Learning what a bacterial esterase wants from a minibinder

The target is an esterase from Gammaproteobacteria, possibly shown here as a single domain. The binder is a 71-residue minibinder. Structures and binding outcomes alike are computed, not measured, so read every effect below as a model's prediction.

Target sequence: MLTNKEKLLVMQAFCLQKDVLFYTPNVDYRDFEGMVEDMLFQWNQYLDQGYDVVFMGSSMGGFASEYLAMKTGSKAIMINPAISATELLPEFIGVAANYETGLPYSWSQENCEQYNEYEKELASSHQTIDRTIFLDMGDELLDSENTLSKYNEKANIVTYSGGSHSFEHIRQALPIIDQVLFN

Starting binder sequence: MSLDDRQEEALGDLFDDGKSLTILAIRPRTEGDDEGDDEIRERHERAQERVEEALARFQRRRRRRRGEPDD

This is the structural model for those sequences.
């Protein structure tokens, strides 16, 4: 099984080889608005320097990438994305946050209500969003078939049989990621 | 593993340990002419103008939710 650390190292090596700049902050999804502000500031700095930007994200980062693409007009690459936040997140109310973020805290009803608002914004937006979605059909956490059905006419969708939520096909995805970034 | 442990693990997996989101910045390809560079610059300026307005509205909404006064 490919770990999240191994996926990051594969992408870092790819970016170095292709002369692509790579910015991956720690994100606390309980402060989605702070994350958006940080990402828009960094996006703006890159455009000032003459770069195009692509947002890439896995799981909740996939939702974030789609949201940022809506706000900016940039492309999104979404990997095993969490696409139904309104339906998904309520089951975690009271559950402790990921230890690696260093934050002490549980997921809340208020967090869910805020994500309902973000999902509504995304659904009502008139912005055309250029989405590429990568799915491991063996994802044990999220329903890949539901994602495929929902985005069928809205995204370029690439599926791999088997795999897992951690996305075991990053190396096989690199040629398509290359096409998204440079074409 | 208890039910609570499974939910904690699932929530952590959902957030990918806080490393789930990346900006990739790419130099646009041109044939090295000034017209191509000007078109890129103009496209970026239009996008940046839209984002500045959206960011200002977003920041006001965030302050209201926190109960903070407007600047």
């Amino acid at each position: 099984m490919l770990t999240n650390k191994e996926k990051l190292l594969v992408m870092q090596a790819f970016c170095l080889q292709k002369d692509v700049l790579f910015y991956t902050p720690n994100v606390d999804y309980r402060d989605f608005e702070g994350m958006v502000e940080d990402m828009l500031f960094q996006w703006n700095q890159y455009l000032d320097q003459g770069y195009d930007v692509v947002f890439m994200g896995s799981s909740m980062g996939g939702f974030a990438s789609e949201y940022l693409a809506m706000k900016t007009g940039s492309k999104a690459i979404m990997i095993n994305p969490a696409i139904s936040a309104t339906e998904l997140l309520p089951e975690f109310i009271g559950v402790a946050a990921n230890y690696e973020t260093g934050l002490p805290y549980s997921w809340s009803q208020e967090n869910c209500e805020q994500y309902n608002e973000y999902e509504k914004e995304l659904a009502s937006s008139h912005q055309t969003i250029d989405r590429t979605i990568f799915l491991d059909m063996g994802d044990e956490l999220l329903d890949s078939e539901n994602t495929l059905s929902k985005y069928n006419e809205k995204a370029n969708i690439v599926t791999y049989s088997g795999g897992s939520h951690s996305f075991e096909h990053i190396r096989q995805a690199l040629p398509i990621i290359d096409q998204v970034l440079f074409n | 593993m208890s039910l609570d442990d499974r939910q904690e693990e699932a929530l952590g997996d959902l957030f990918d340990d806080g490393k789930s989101l990346t900006i990739l910045a790419i130099r646009p390809r041109t044939e090295g002419d000034d017209e191509g560079d000007d078109e890129i610059r103009e496209r970026h300026e239009r996008a940046q103008e839209r984002v500045e307005e959206a960011l200002a509205r977003f920041q006001r909404r965030r302050r209201r939710r926190r109960g903070e006064p407007d600047d």

The starting design sits on the target through three elements. Helix 1 lays Leu11, Leu14 and Phe15 against a largely nonpolar patch that includes the target's Met60, Phe92 and Val95. A strand, residues 21 to 26, pairs backbone to backbone with target strands, while its side chains meet residues such as the target's Val20 and Tyr46. Helix 2 is more polar, with arginines facing target acids such as Glu37 and Asp52. This design is the first template; a candidate replaces it only when predicted to bind better.

Candidate 1. Q: Is the set Q7M, I26T, Q48F and F58M something I'd regret ordering, binding-wise?
A: Probably; predicted binding gets much worse, and the template stays. On helix 2, Gln48 hydrogen-bonds to the target's Asn44 and Asp48, whereas Phe48 only rests on Asn44. In the strand, Thr26 loses touch with the target's Val54, and on helix 1 Met7 gives up a hydrogen bond to the backbone of Glu91. Met58 keeps its neighbors, Glu33 and Val36. A likely factor is that phenylalanine cannot replace glutamine's hydrogen bonds, but the mutations came together.

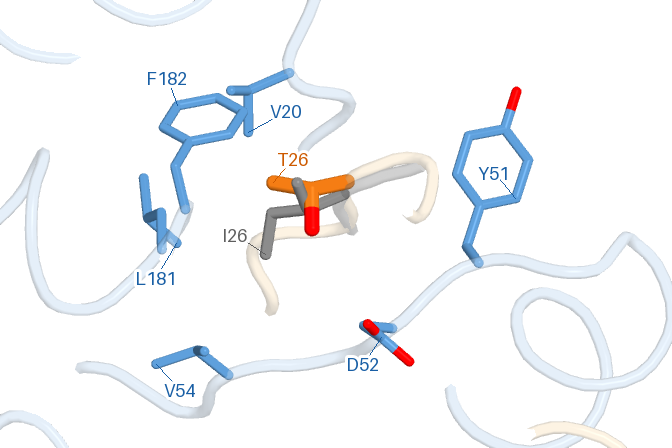
Close-up of I26T, with the old side chain gray, the new one orange and target residues, including Val20, Val54, Leu181 and Phe182, blue. Each close-up shows one of several predicted models, with close polar atoms joined by dashes; the text goes by what most predictions agree on, which may be fewer bonds.

Candidate 2. Q: What's the predicted binding outcome of G18R, I23Y, L24V and R65G, made together?
A: No meaningful shift, so the template stays. Tyr23 keeps the strand contacts of Ile23 and adds a hydrogen bond to the target's Gln42. Val24 loses Phe22 and Met56 but reaches Cys15. In the loop, Arg18 trades a backbone pairing with Val27 for a glancing touch, and at the far end of helix 2, Gly65 drops salt bridges to Glu33 and Glu117. Gains and losses may simply offset.

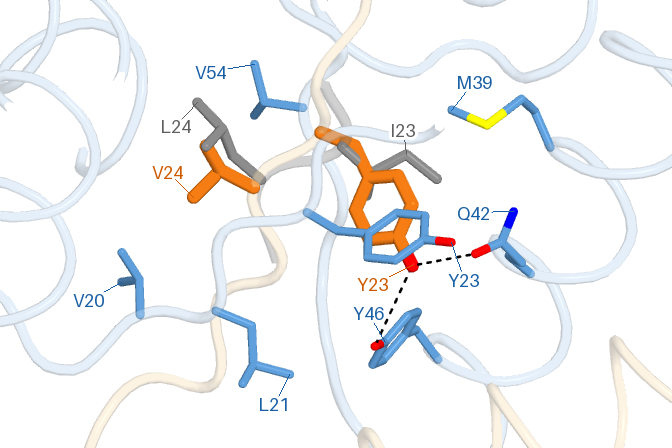
Close-up of I23Y and L24V, with target residues including Val20, Tyr23, Gln42 and Tyr46.

Candidate 3. Q: If D13A were made, would predicted binding to the target suffer?
A: No, binding is predicted to improve, and D13A becomes the new template. Residue 13 sits on helix 1, at the edge of the target's Ser59, Leu141 and His165, and its contact is slight both before and after. The contacts therefore explain little. One inference is that alanine spares the cost of holding a negative charge beside nonpolar Leu141.

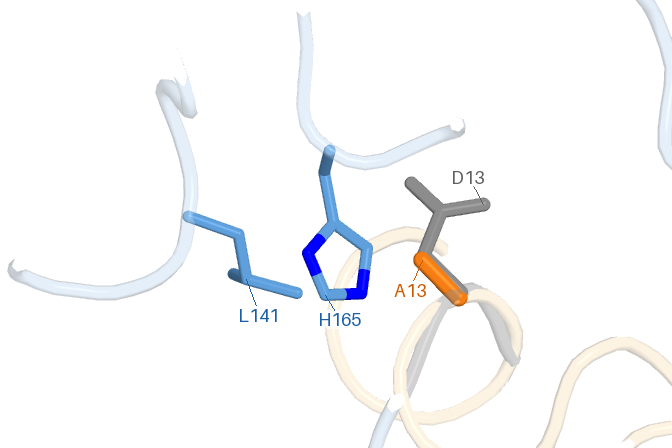
Close-up of D13A beside the target's Leu141 and His165.

Candidate 4. Q: True or false: relative to the template, Q7W, D16L, R43K and R65A together would favor binding to the target.
A: False; the set is predicted to disfavor binding, and the template stays. Trp7 rests on the target's Phe92 but loses the hydrogen bond to Glu91's backbone. Leu16, in the loop after helix 1, leaves Asn4 and Ser58 for Asn98 and Tyr105. On helix 2, Lys43 no longer pairs with Asp52, and Ala65 no longer pairs with Glu33. The loss of polar and charged partners is a plausible cause, though no single mutation can be blamed.

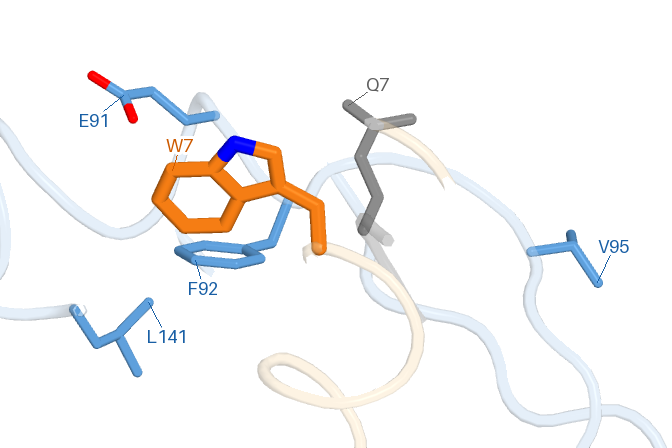
Close-up of Q7W, with the target's Glu91, Phe92, Val95 and Leu141.

Candidate 5. Q: Is the combination A10L, L14Y, Q48W and R61H something I'd regret ordering, binding-wise?
A: Probably; predicted binding gets much worse, and the D13A template stands. On helix 1, Tyr14 still touches the target's Met60, Leu88 and Phe92, but the backbone hydrogen bonds at this position, to Ser59 and Met60, disappear. Leu10 moves from Phe92 to Leu141. On helix 2, Trp48 loses the hydrogen bonds to Asn44 and Asp48, while His61 swaps a salt bridge with Glu33 for a hydrogen bond. Tyrosine's extra size may disturb helix 1, but the set doesn't isolate it.

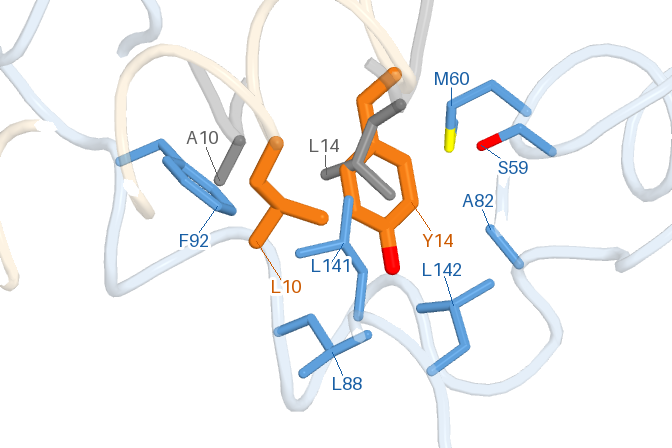
Close-up of L14Y and A10L, with target residues including Ser59, Met60, Phe92 and Leu141.

Candidate 6. Q: What's the predicted binding outcome of S20N alone?
A: A reduction, so the template is unchanged. Residue 20 lies in the loop leading into the strand. Asn20 keeps serine's hydrogen bond to the target's Tyr29 and the backbone pairing with Ser58, and even adds a side-chain hydrogen bond to Ser58's backbone. Nearby, the binder's Asp16 loses its own bond to Ser58. On balance, the contacts don't explain the result.

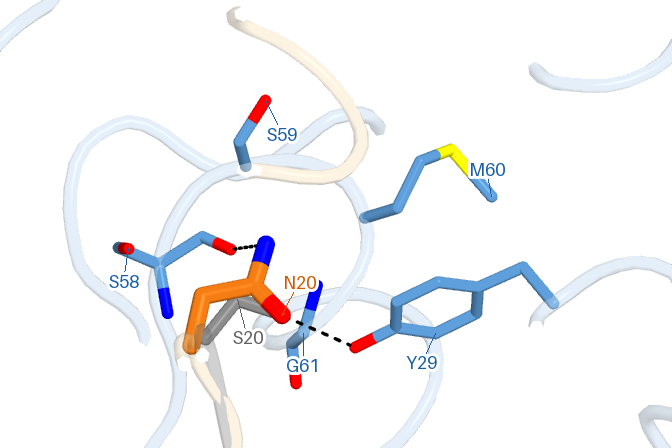
Close-up of S20N, with the target's Tyr29, Ser58, Ser59, Met60 and Gly61.

Candidate 7. Q: If F15M, S20A, I26V and H44F were made together, would predicted binding suffer?
A: Yes, it would suffer badly, and the template stays. Met15, on helix 1, keeps the target's Tyr29, Met60 and Trp107. Ala20 loses the hydrogen bonds to Tyr29 and Ser58, and Val26 lets go of Val54. On helix 2, Phe44 gives up hydrogen bonds to Asp52 and to Leu47's backbone. Nonpolar side chains replacing hydrogen-bonding ones at 20 and 44 probably contribute, but the shares can't be separated.

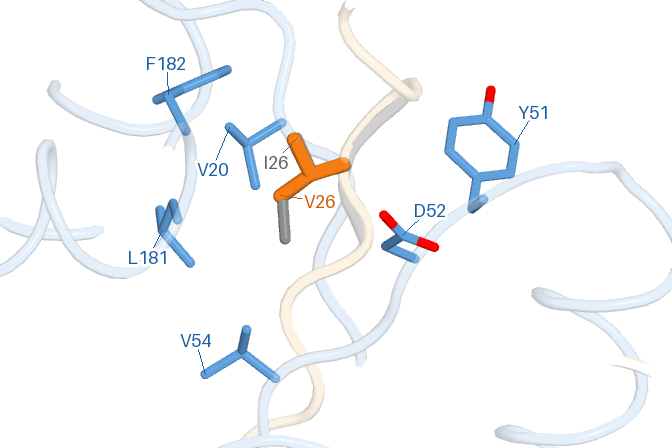
Close-up of I26V, with target residues including Val20, Asp52, Val54 and Phe182.

Candidate 8. Q: True or false: relative to the template, I23L, I26M, R50Y and R62H together would favor binding.
A: False; the set is predicted to disfavor binding strongly, and the template holds. The strand keeps much of its contact: Leu23 loses the target's Met39 but gains Trp43, and Met26 keeps all of isoleucine's neighbors. Helix 2 fares differently. Tyr50 drops a hydrogen bond to Lys71's backbone, His62 drops salt bridges to Asp31 and Glu37, and the whole binder shifts on the target. Losing Arg62's charge opposite two acids is a likely contributor, not a proven one.

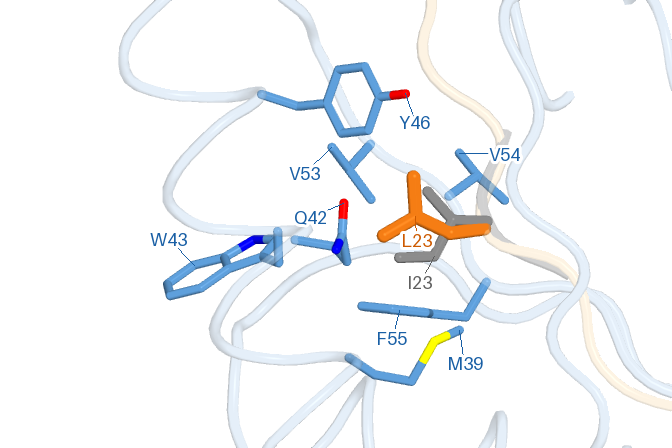
Close-up of I23L, with target residues including Met39, Gln42, Trp43, Tyr46 and Phe55.

Candidate 9. Q: Is the set S20N, T22I, D37L and F58Y something I'd regret ordering, binding-wise?
A: No, it improves predicted binding, and all four mutations join D13A in the new template. In the strand, Ile22 gives up a hydrogen bond to the target's Thr24 but gains Leu8 and Met56. On helix 2, Leu37 finds Leu16 where Asp37 touched nothing, and Tyr58 rests on Phe41 and hydrogen-bonds to Glu37. Added nonpolar contact at 22 and 37 may help. S20N was unfavorable alone, so it is an unlikely source of the gain by itself. Helix 2 also meets new partners: Arg43 and His44 now engage Asp19.

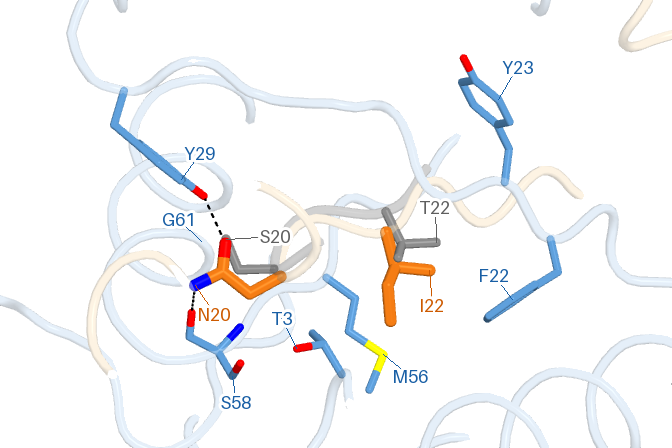
Close-up of T22I and S20N, with target residues including Phe22, Tyr29, Met56 and Ser58.

Candidate 10. Q: What's the predicted binding outcome of A13D, F15M, H44L and A56R together?
A: A large reduction, so the template stays. A13D restores the aspartate removed earlier, again with only slight contact. Met15 loses the target's Tyr99, and Leu44 loses His44's hydrogen bond to Asp19. Arg56, on helix 2, touches nothing, as alanine did. The lost polar partner at 44 and the returned charge at 13 are both plausible causes, but they are not separated here.

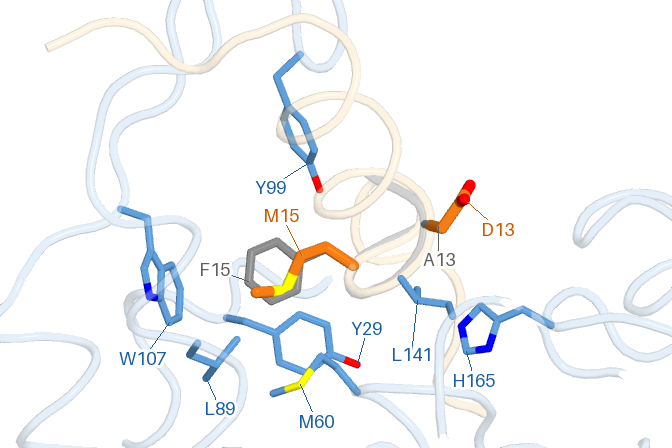
Close-up of F15M and A13D, with target residues including Tyr29, Met60, Tyr99, Trp107 and Leu141.

Candidate 11. Q: If L14I, I40V, V51F and R62E were made together, would predicted binding suffer?
A: Yes, severely, and the template is kept. Ile14 preserves leucine's contacts and both backbone hydrogen bonds. The visible losses are on helix 2: Val40 leaves the target's Leu16, Phe51 leaves Gln42, Gln45 and Tyr46, and Glu62 loses the salt bridges to Glu37 and Asp38. Putting a negative charge where arginine faced two acids is the likeliest harm, though the others may share in it.

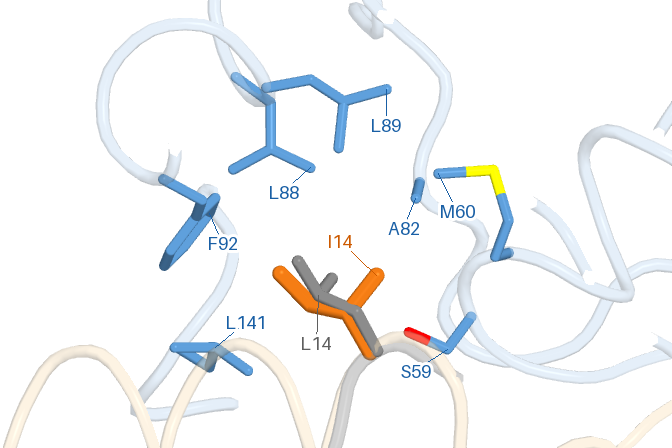
Close-up of L14I, with target residues including Ser59, Met60, Leu88, Phe92 and Leu141.

Candidate 12. Q: True or false: relative to the template, F15L would favor binding to the target.
A: False; predicted binding is essentially unaffected, and the template stays. On helix 1, Leu15 still rests on the target's Tyr29, Met60 and Trp107, exchanging Tyr99 for Tyr105. Leucine is nonpolar too, which probably lets it stand in for phenylalanine here.

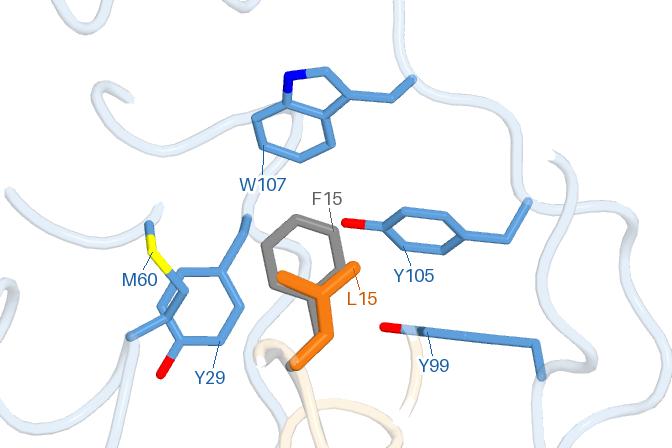
Close-up of F15L, with the target's Tyr29, Met60, Tyr99, Tyr105 and Trp107.

Candidate 13. Q: Is E52Y something I'd regret ordering, binding-wise?
A: Not really; predicted binding is unchanged, and the template carries on. Glu52, on helix 2, only grazes the target's Tyr23, and Tyr52 makes no lasting contact. With so little there to lose, a small effect makes sense.

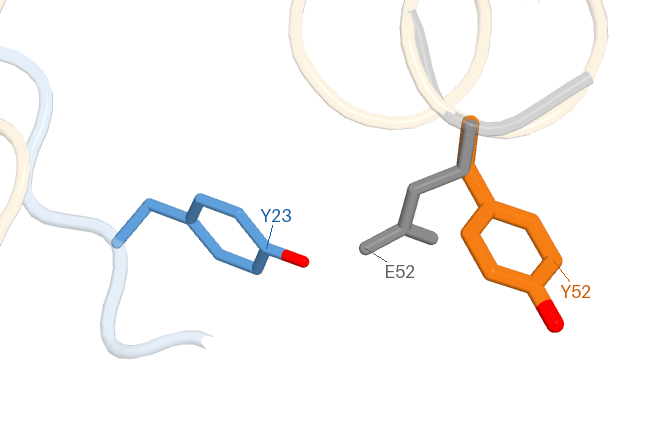
Close-up of E52Y near the target's Tyr23.

Candidate 14. Q: What's the predicted binding outcome of D16I, K19R, R43A and A54W together?
A: A large reduction, so the template stays. In the loop, Ile16 turns to the target's Asn98 and Tyr105, and Arg19 trades Asn26 for the backbone of Thr24. On helix 2, Ala43 loses the salt bridge to Asp19, and Trp54 exchanges Phe41 and Gln45 for Val36, Glu37, Leu40 and Lys71. The binder shifts as a whole. Tryptophan's bulk in place of small alanine may drive that, but the set leaves it open.

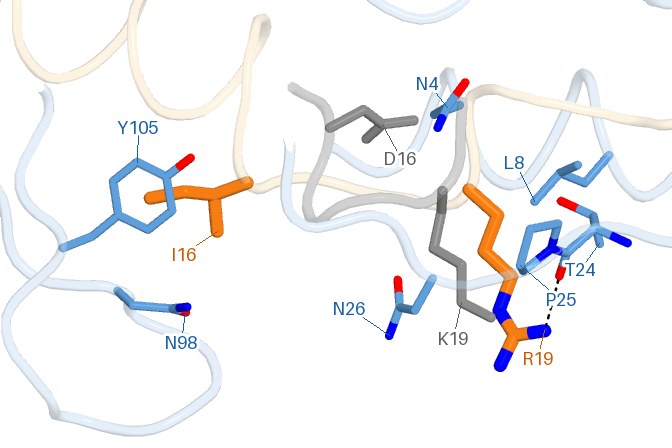
Close-up of K19R and D16I, with target residues including Asn4, Leu8, Thr24, Asn26, Asn98 and Tyr105.

Candidate 15. Q: If Q59M were made, would predicted binding to the target suffer?
A: Yes, it would, and the template remains. Gln59, on helix 2, hydrogen-bonds to the target's Asp38; Met59 merely brushes it. Methionine cannot offer acidic Asp38 a comparable hydrogen bond, which likely matters. The binder's Leu37 and Ile40 also lose the target's Leu16.

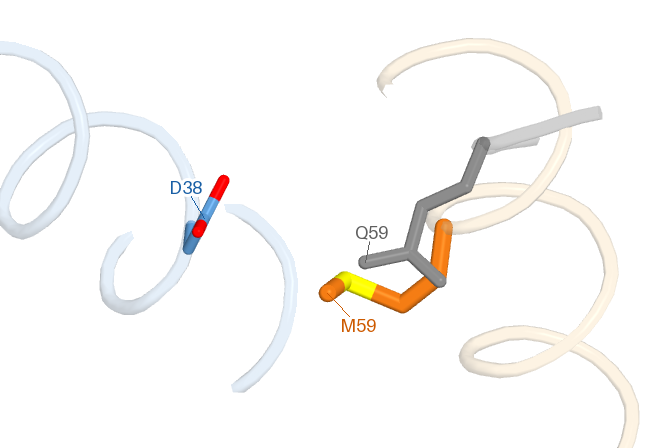
Close-up of Q59M near the target's Asp38, with the old binder laid onto the new pose.

Candidate 16. Q: True or false: relative to the template, I40L would favor binding to the target.
A: False; it is predicted to disfavor binding, and the template stays. Ile40, on helix 2, touches the target's Leu16 and Asp19, while Leu40 only skims Asp19. Neighboring Leu37 loses Leu16 as well. Both side chains are nonpolar and equal in atom count, so shape is the likelier issue.

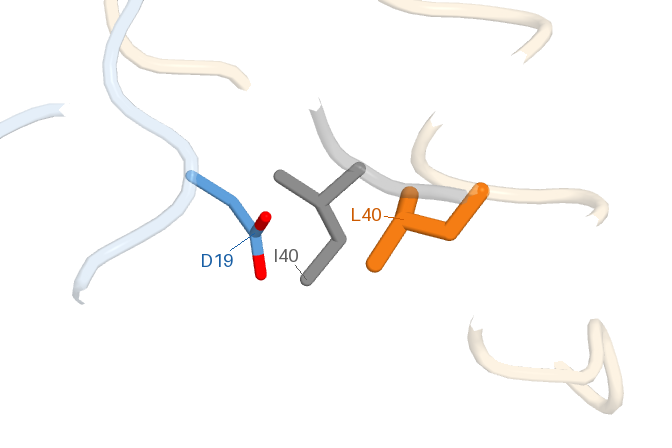
Close-up of I40L near the target's Asp19, with the old binder laid onto the new pose.

Candidate 17. Q: Is the set Q7F, A10G, D16E and D17N something I'd regret ordering, binding-wise?
A: Not really; predicted binding is unchanged, and the template stays. On helix 1, Phe7 trades the target's Glu91 and Val95 for Ala96 and Asn98, and Gly10 barely reaches Phe92. In the loop, Glu16 gains a salt bridge to Lys7 and a hydrogen bond to Ser58, while Asn17 loses Tyr99 and Glu100. New polar contacts at 16 may offset losses elsewhere.

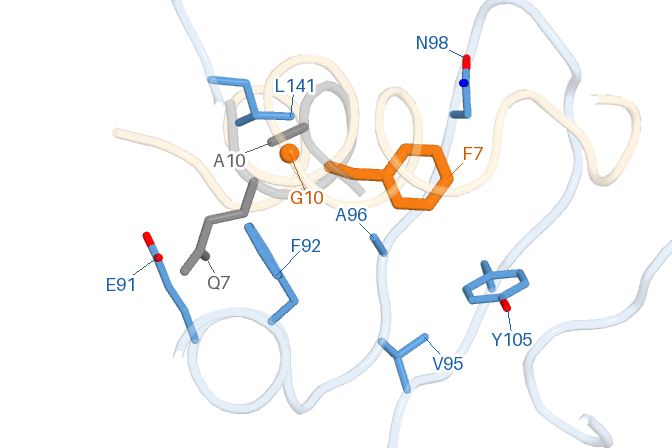
Close-up of Q7F and A10G, with target residues including Glu91, Phe92, Val95, Ala96 and Asn98.

The best design overall is the template from candidate 9, carrying D13A, S20N, T22I, D37L and F58Y. It is predicted to bind far better than the starting design.

Final binder sequence: MSLDDRQEEALGALFDDGKNLIILAIRPRTEGDDEGLDEIRERHERAQERVEEALARYQRRRRRRRGEPDD

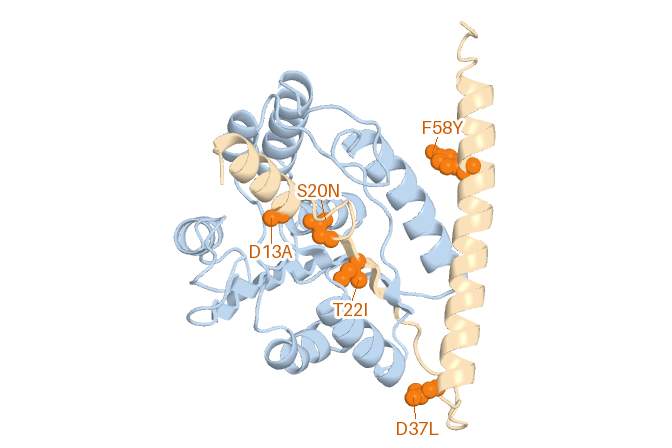
The whole final complex, with the target pale blue, the binder pale orange and the side chains that differ from the start shown as orange spheres.

What this target wants from a binder

On helix 1, the predictions favor nonpolar side chains at 11, 14 and 15, facing the target's Met60, Phe92 and Trp107. Position 15 accepts leucine in place of phenylalanine; methionine appeared only in sets that lost. Leucine is the safe choice at 14, since tyrosine and isoleucine were tried only in losing sets. At 13, small, uncharged alanine is favored over aspartate.

In the strand, keep the backbone pairing and nonpolar side chains. Isoleucine at 22 belongs to the winning set, and isoleucine at 26 is prudent, because threonine, valine and methionine there all came with losses, never alone.

Helix 2 needs a mix. Isoleucine at 40 is favored over leucine, and leucine at 37 came with the winning set. Glutamine at 59 suits the target's Asp38 better than methionine does. Arginines at 43 and 62 and histidine at 44 suit the acidic Asp19, Glu37 and Asp38; replacements there lost, though always in company.

The predictions advise against negative charge facing those acids, against greasy side chains where a hydrogen bond is being made, and against swapping several contact residues at once. Position 52 looks free to vary.